The target is a leucine-rich repeat domain-containing protein from Aphanizomenonaceae, possibly just one domain of it, and the binder is a nanobody.

Target sequence: MKLSVVATTIFTLTLGFYTPKVTAAPIKTPKTFTEWCQQKASLPQETRRTVEALLNVAETQNCSQANQTLTNLTFLDLGGNKISDIKPLSNLTKLTTLYLG

Starting nanobody: EVQLQASGGGLVQAGGSLRLSCAASGRTSSIKIMAWFRQAPGKEREFVTAIRLGSGFTSYTDSVKGRFTISRDNAKNTVYLEMNSLKPEDTAVYYCATPRGRFRAFTGTDDGKTYWGQGTQVTVSS

Computed backbone of the complex, before any changes:
Amino acid sequence: MKLSVVATTIFTLTLGFYTPKVTAAPIKTPKTFTEWCQQKASLPQETRRTVEALLNVAETQNCSQANQTLTNLTFLDLGGNKISDIKPLSNLTKLTTLYLG
Amino acid sequence: EVQLQASGGGLVQAGGSLRLSCAASGRTSSIKIMAWFRQAPGKEREFVTAIRLGSGFTSYTDSVKGRFTISRDNAKNTVYLEMNSLKPEDTAVYYCATPRGRFRAFTGTDDGKTYWGQGTQVTVSS
């Protein structure tokens, strides 16, 4: 009688629970800072640290506004931020100089 | 309110040397990074070199590595650019720069987020 309820409960009840199906197709790697920024809460700590540092440089928490500012930079100093993952900078193609110190 | 004054440019033959100076005045305690940019006619202003004033860490664009040396004299609030083995391709107006306030980045243009010095002309004849 309640078969549909059980199936629905399994897929919706546990936000941290993984389904038994192999439905975790590779998440497409973010290509722009906007995309990295929009999924910030789900990133590993090292990656999230880099995104937060970049938001501070851009002086905004708005992902699109930050991306617009960051894509125009030719020089960037991220020293003092314990940066170890630079993947979020991958679309900043005008950068010629980066300090990570 | 930071003022930067660049000097030391001139005309020199290829293979020669020049030393540029950039003296900072005003609220100089806020200056953490000093940079040199250059602009050749018809080209965008491009990064040449920078120094972090606290650590002395330096960075150079590839075309000047081994020929140019940036240094600092923190007591005089001055940075220097020693240019050796000059080539005609080094001909440009040279600008010193530091980011305003807490902004630690450059676009390389006049974007209101950078204190720029007046330029000093370097001309390298063949």
């Amino acid at each position: 009688m309640k078969l549909s309820v059980v199936a629905t409960t399994i897929f919706t009840l546990t936000l941290g629970f993984y389904t038994p199906k192999v439905t975790a197709a590779p998440i497409k790697t973010p290509k722009t800072f906007t995309e990295w920024c929009q999924q910030k809460a789900s990133l590993p700590q090292e990656t999230r640290r880099t995104v937060e540092a970049l938001l501070n440089v851009a002086e905004t928490q708005n992902c699109s506004q930050a991306n617009q500012t960051l894509t125009n930079l030719t020089f960037l100093d991220l020293g003092g931020n314990k940066i170890s993952d630079i993947k979020p900078l991958s679309n900043l193609t005008k950068l010629t100089t980066l300090y990570l110190g | 309110e930071v003022q930067l004054q660049a000097s030391g440019g001139g005309l020199v033959q290829a293979g020669g040397s020049l030393r540029l100076s950039c003296a900072a005045s005003g609220r100089t305690s806020s200056i953490k990074i000093m940079a040199w940019f250059r602009q050749a006619p018809g080209k965008e202003r491009e990064f040449v070199t920078a120094i972090r004033l606290g650590s002395g860490f330096t960075s150079y664009t590839d075309s000047v590595k081994g020929r140019f040396t940036i240094s600092r004299d923190n007591a005089k609030n001055t940075v220097y650019l020693e240019m050796n083995s000059l080539k005609p391709e080094d001909t440009a107006v040279y600008y010193c720069a530091t980011p305003r306030g807490r902004f630690r980045a450059f676009t390389g243009t006049d974007d209101g987020k950078t204190y720029w010095g007046q330029g000093t002309q370097v001309t390298v004849s063949s």

Numbering runs sequentially along each chain, not by an antibody scheme. All structures and outcomes here are model predictions, plausible but untested by experiment.

The site spans the target's strand residues T74 to D77 and T97 to Y99, helical V57, T69 and N72, and loop residues E59, L73 and T96. The nanobody's CDR3 runs along the first strand, pairing backbones through R104 and F106, while its I33, F47 and A50 gather around target F75. Each design changes the current lead, initially the starting nanobody, and is compared with it.

What does R52L/F106I do? It is predicted to impair binding. In the lead, R52 of CDR2 forms a salt bridge with target D77, and F106 lies against target F75. Leucine removes the charge and isoleucine the ring, but the variant cannot be placed reliably, leaving the cause open.

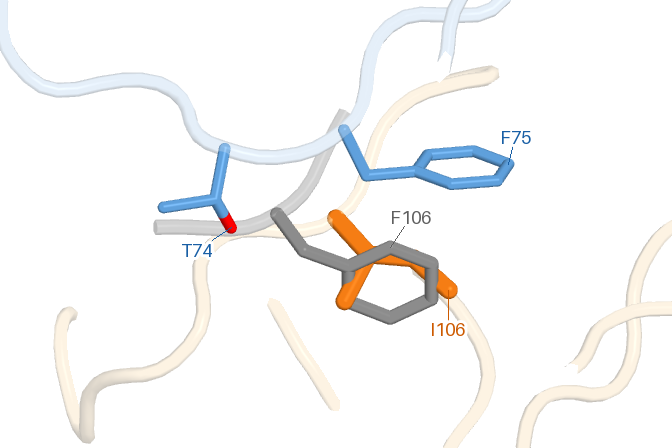
F106I near target T74 and F75, overlaid on the earlier pose, with the old side chain gray, the new one orange and target residues blue. In every panel, a dashed line is a polar contact in that particular model; the discussion ignores those that don't recur across predictions.

How does R52L/F106P fare? It is expected to be a much weaker binder, and its pose is uncertain. Proline lacks a backbone NH, so it probably disrupts the hydrogen bonding between position 106 and target T74 and F75.

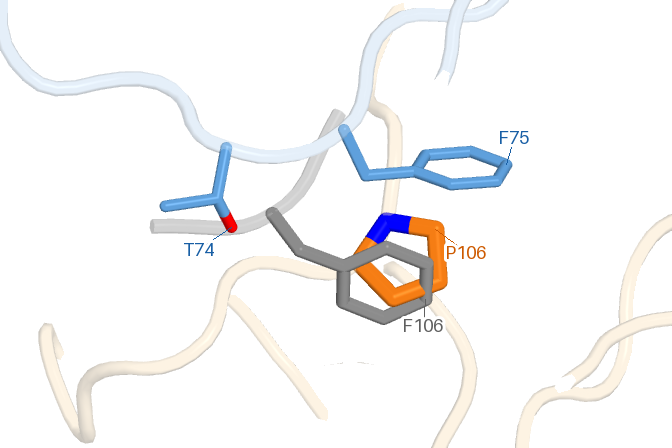
F106P overlaid on the earlier pose, beside target T74 and F75.

What happens with F57W in CDR2? It is predicted to improve binding and becomes the current lead. Phenylalanine rests on target Y99, whereas tryptophan reaches F75 too, and its broader ring plausibly buries more of this aromatic patch. Binder T107 also gains contact with target L73.

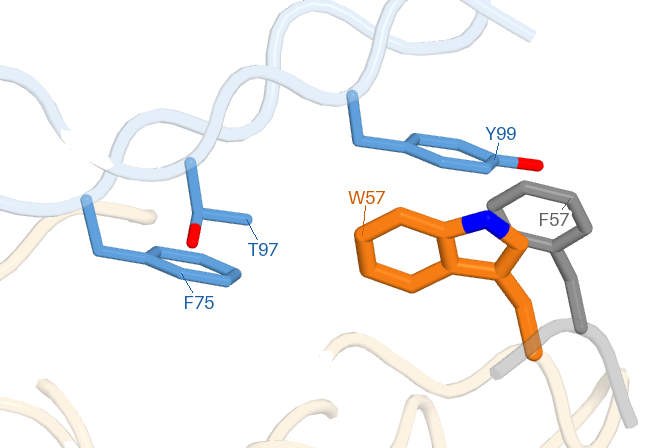
F57W with target F75, T97 and Y99.

And T107Q in CDR3? It comes out behind in the prediction. Both threonine and glutamine sit against target N72 and L73, so the contacts do not explain the difference.

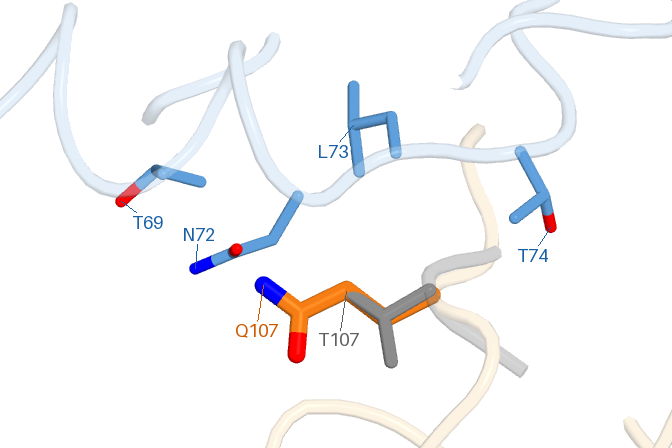
T107Q with target T69, N72, L73 and T74.

What comes of R52T/F103Y? It is computed to be strongly unfavorable. T52 still meets target Y99 but loses D77. In CDR3, F103 touches target V57, T69 and L73, while Y103 keeps only V57. A new hydrogen bond from binder S55 to target Y99 apparently cannot compensate, and either substitution could be responsible.

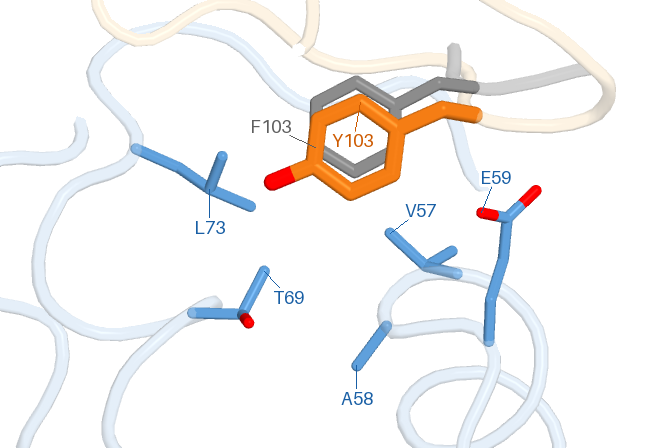
F103Y with target V57, E59, T69 and L73.

What does F106I do on its own? It is expected to be a weaker binder. Isoleucine preserves the backbone hydrogen bonds to target T74 and F75 and still touches F75, but binder W57 loses its contact with that ring. A flat aromatic at 106 may organize this cluster better than a branched side chain.

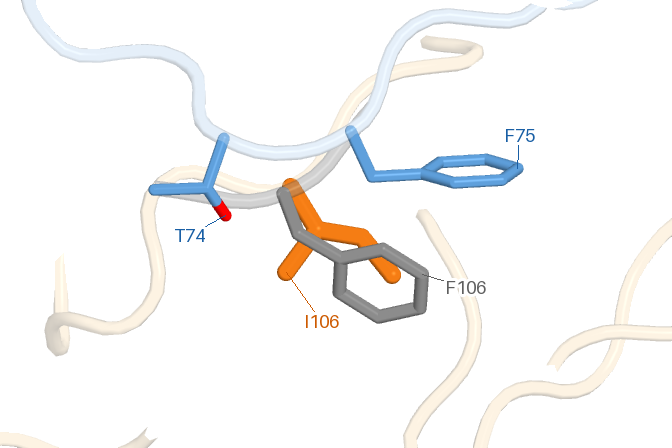
F106I with target T74 and F75.

How about T109S in CDR3? Predicted binding is essentially unchanged, and the lead keeps T109. Neither residue touches the target consistently, so the methyl group seems to matter little.

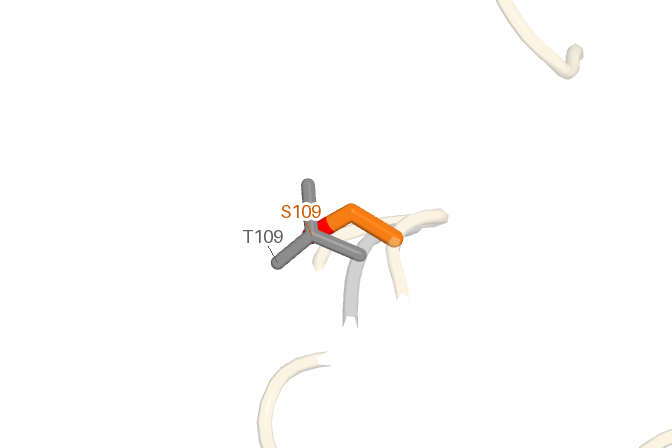
T109S, with no target residue close enough to draw.

Where does R104E/K113T in CDR3 land? It falls far behind in the prediction, without a dependable pose. R104 forms a salt bridge with target D77 and a hydrogen bond to the target's G79 backbone, while K113 only grazes target T69. Glutamate would face D77 with a like charge, a likely cause, though the pair is not separated.

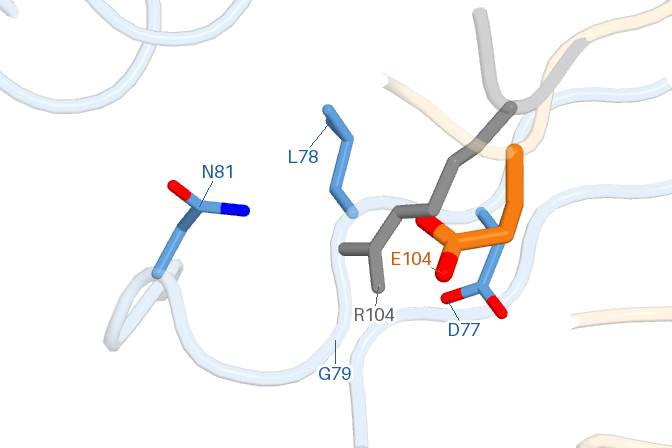
R104E with target D77, L78, G79 and N81.

What is the effect of R52L/S59G in CDR2? The pair is computed to be favorable and becomes the current lead. L52 gives up the salt bridge but still nestles against target D77 and Y99, and G59 drops serine's faint contact with target T97. Binder F103 and T107 lose contact with target L73, and R104 its bond to target G79. These losses do not explain the gain, and neither substitution can take sole credit, but the charge at 52 appears dispensable here.

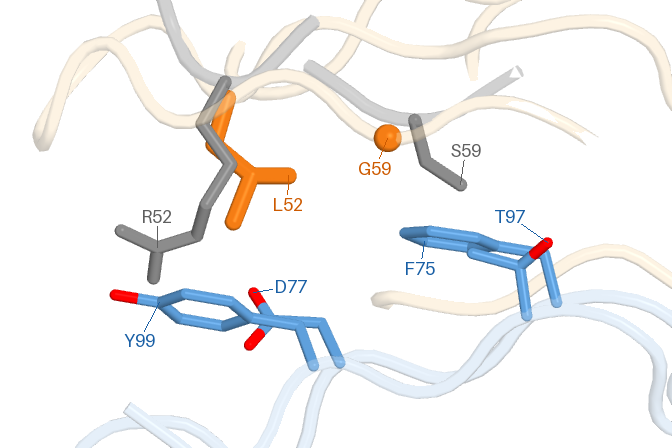
R52L/S59G with target F75, D77, T97 and Y99.

What does G54D/F103W bring? It is expected to be a stronger binder and is carried forward. Position 54 in CDR2 has no lasting target contact before or after. F103 only skims target V57, T69 and L73, whereas W103 settles against L73 and hydrogen-bonds to the V57 backbone, presumably through its ring NH. That suggests tryptophan drives the gain, although D54 may contribute.

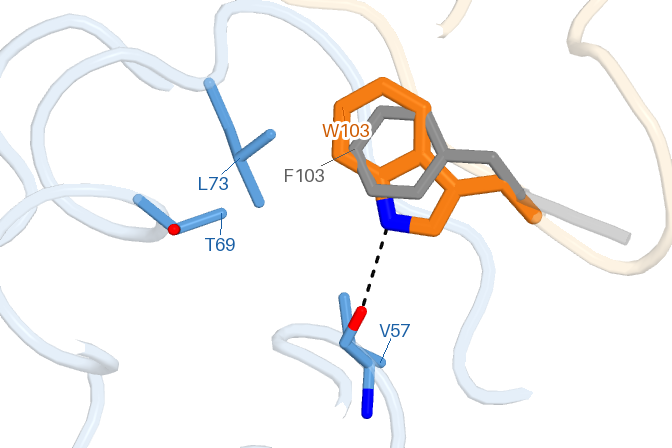
F103W with target V57, T69 and L73.

How does A105L in CDR3 turn out? It is predicted to impair binding severely. Alanine fits against target L73 and L76, while the leucine variant has no trustworthy pose. The space is probably too tight for a larger side chain, even a hydrophobic one.

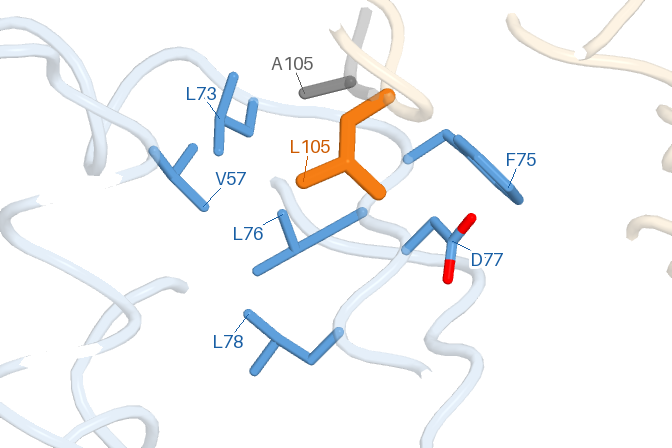
A105L overlaid on the earlier pose, among target V57, L73, L76 and L78.

And F106P/T107I? The prediction puts it far behind and cannot settle on a pose. Proline again removes a backbone donor from the pairing with target T74 and F75, and isoleucine replaces the polar threonine beside target N72. Proline is the likelier culprit, though it is never tried alone.

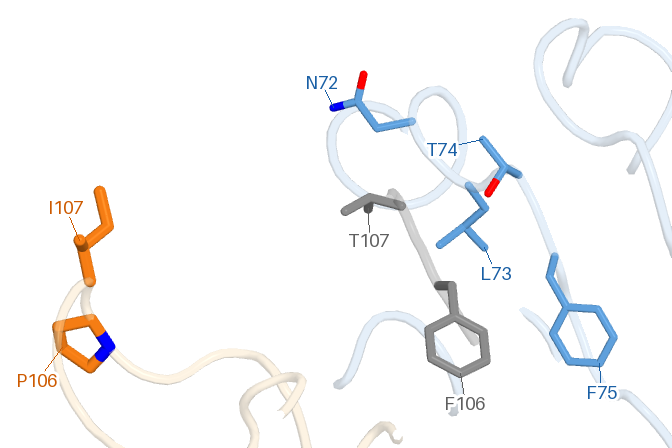
F106P/T107I overlaid on the earlier pose, along target N72 to F75.

What follows from S55T/G59F in CDR2? It is expected to be a far weaker binder. T55 loses serine's slight contact with target Y99. Where G59 hardly reaches target T97, F59 touches F75, T97 and Y99, and binder T107 regains target L73. However, binder I33 and W57 lose target F75, and binder F47 loses target T97. The added ring seems to displace established contacts, though S55T may share the cost.

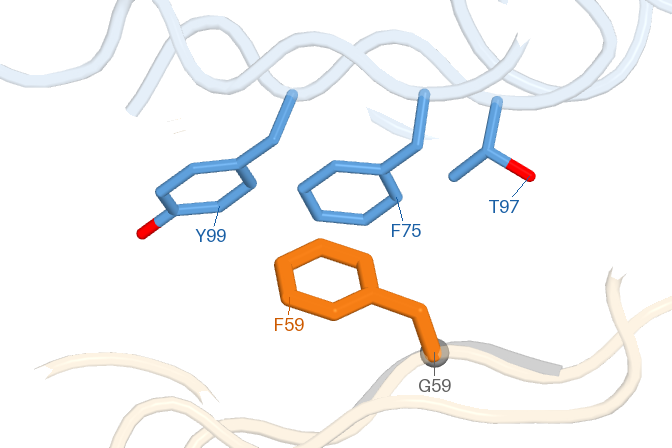
G59F with target F75, T97 and Y99, the old binder overlaid on the new pose.

What about F106H? It is computed to be highly unfavorable, with no clear binding arrangement. Histidine can make the same backbone bonds as phenylalanine, so its smaller, more polar ring is presumably a poor partner for target F75.

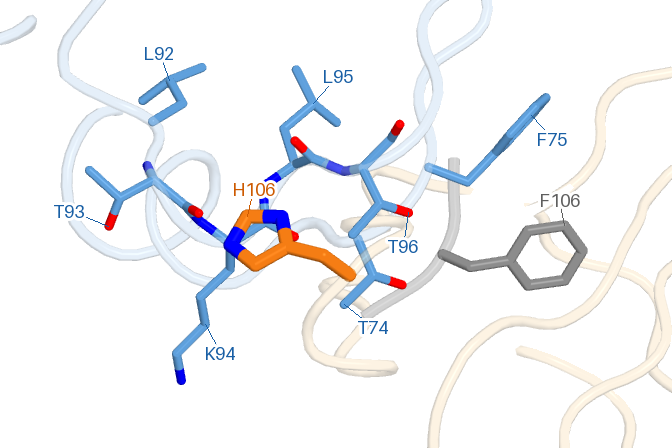
F106H overlaid on the earlier pose, near target T74, F75 and T96.

How does R104G/G108R in CDR3 compare? It comes out far behind in the prediction, and its placement is unresolved. Glycine removes the salt bridge to target D77 and may loosen the loop, while arginine adds bulk where G108 brushes target T74. Either could hurt.

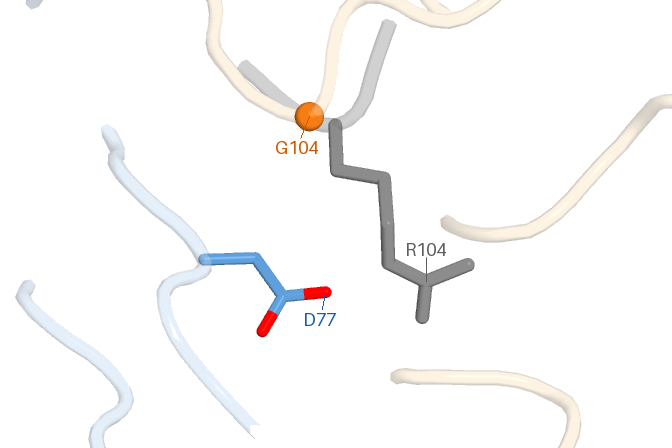
R104G with target D77.

What happens with L52F/R104Q? Binding is predicted to be greatly impaired, and no reliable pose emerges. Glutamine cannot replace arginine's charge at target D77, and phenylalanine may crowd the spot leucine fills against target D77 and Y99. Their shares are unknown.

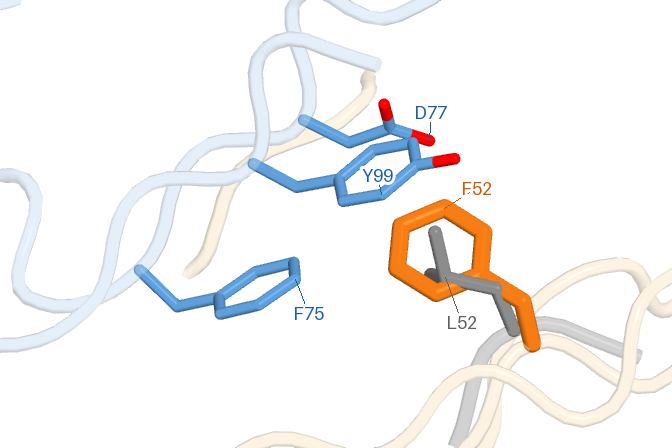
L52F overlaid on the earlier pose, with target F75, D77 and Y99.

What does L52A/R104K do? It is expected to be a much weaker binder. A52 loses leucine's contacts with target D77 and Y99. K104 keeps the backbone bond and contact with D77 but forms no salt bridge, hinting that positive charge alone is not enough. Binder I33 gains target D77, but W57 loses its contact with target T97, and K113 its salt bridge to target E59. Both substitutions may contribute.

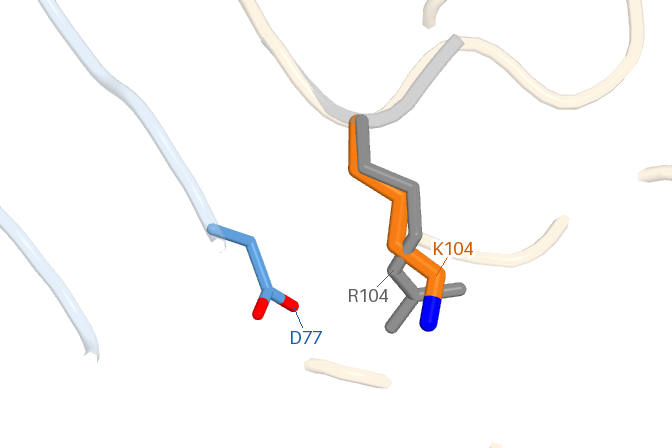
R104K with target D77.

The best design overall carries R52L/G54D/F57W/S59G/F103W. It comes out far ahead of the starting nanobody in the prediction, with a confidently modelled interface.

Final nanobody: EVQLQASGGGLVQAGGSLRLSCAASGRTSSIKIMAWFRQAPGKEREFVTAILLDSGWTGYTDSVKGRFTISRDNAKNTVYLEMNSLKPEDTAVYYCATPRGRWRAFTGTDDGKTYWGQGTQVTVSS

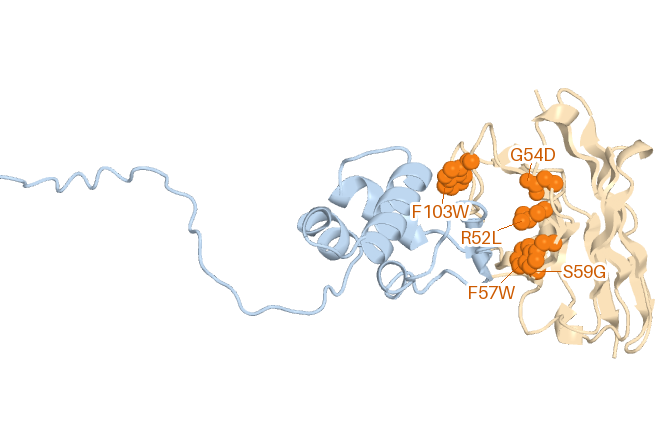
The whole final complex, with the target pale blue, the binder pale orange and the side chains that differ from the start as orange spheres.

The predictions favor a binder whose CDR3 pairs with the backbone of target T74, F75 and D77. In that loop they favor arginine at 104 for target D77, a small alanine at 105 against target L73 and L76, phenylalanine at 106 on target F75, and threonine at 107 beside target N72. Binder W103 adds a hydrogen bond to the target's V57 backbone, and K113 a salt bridge to target E59.

Target F75, T97 and Y99 appear to want a fitted hydrophobic cover, supplied by binder I33, F47, A50, L52 and W57, with little or no side chain at binder position 59. The predictions argue against enlarging A105, putting glutamine at 107, or replacing F106 with isoleucine, histidine or proline. They also discourage replacing R104 or adding bulk at 59, although that evidence, like the support for L52 and W103, comes only from paired substitutions.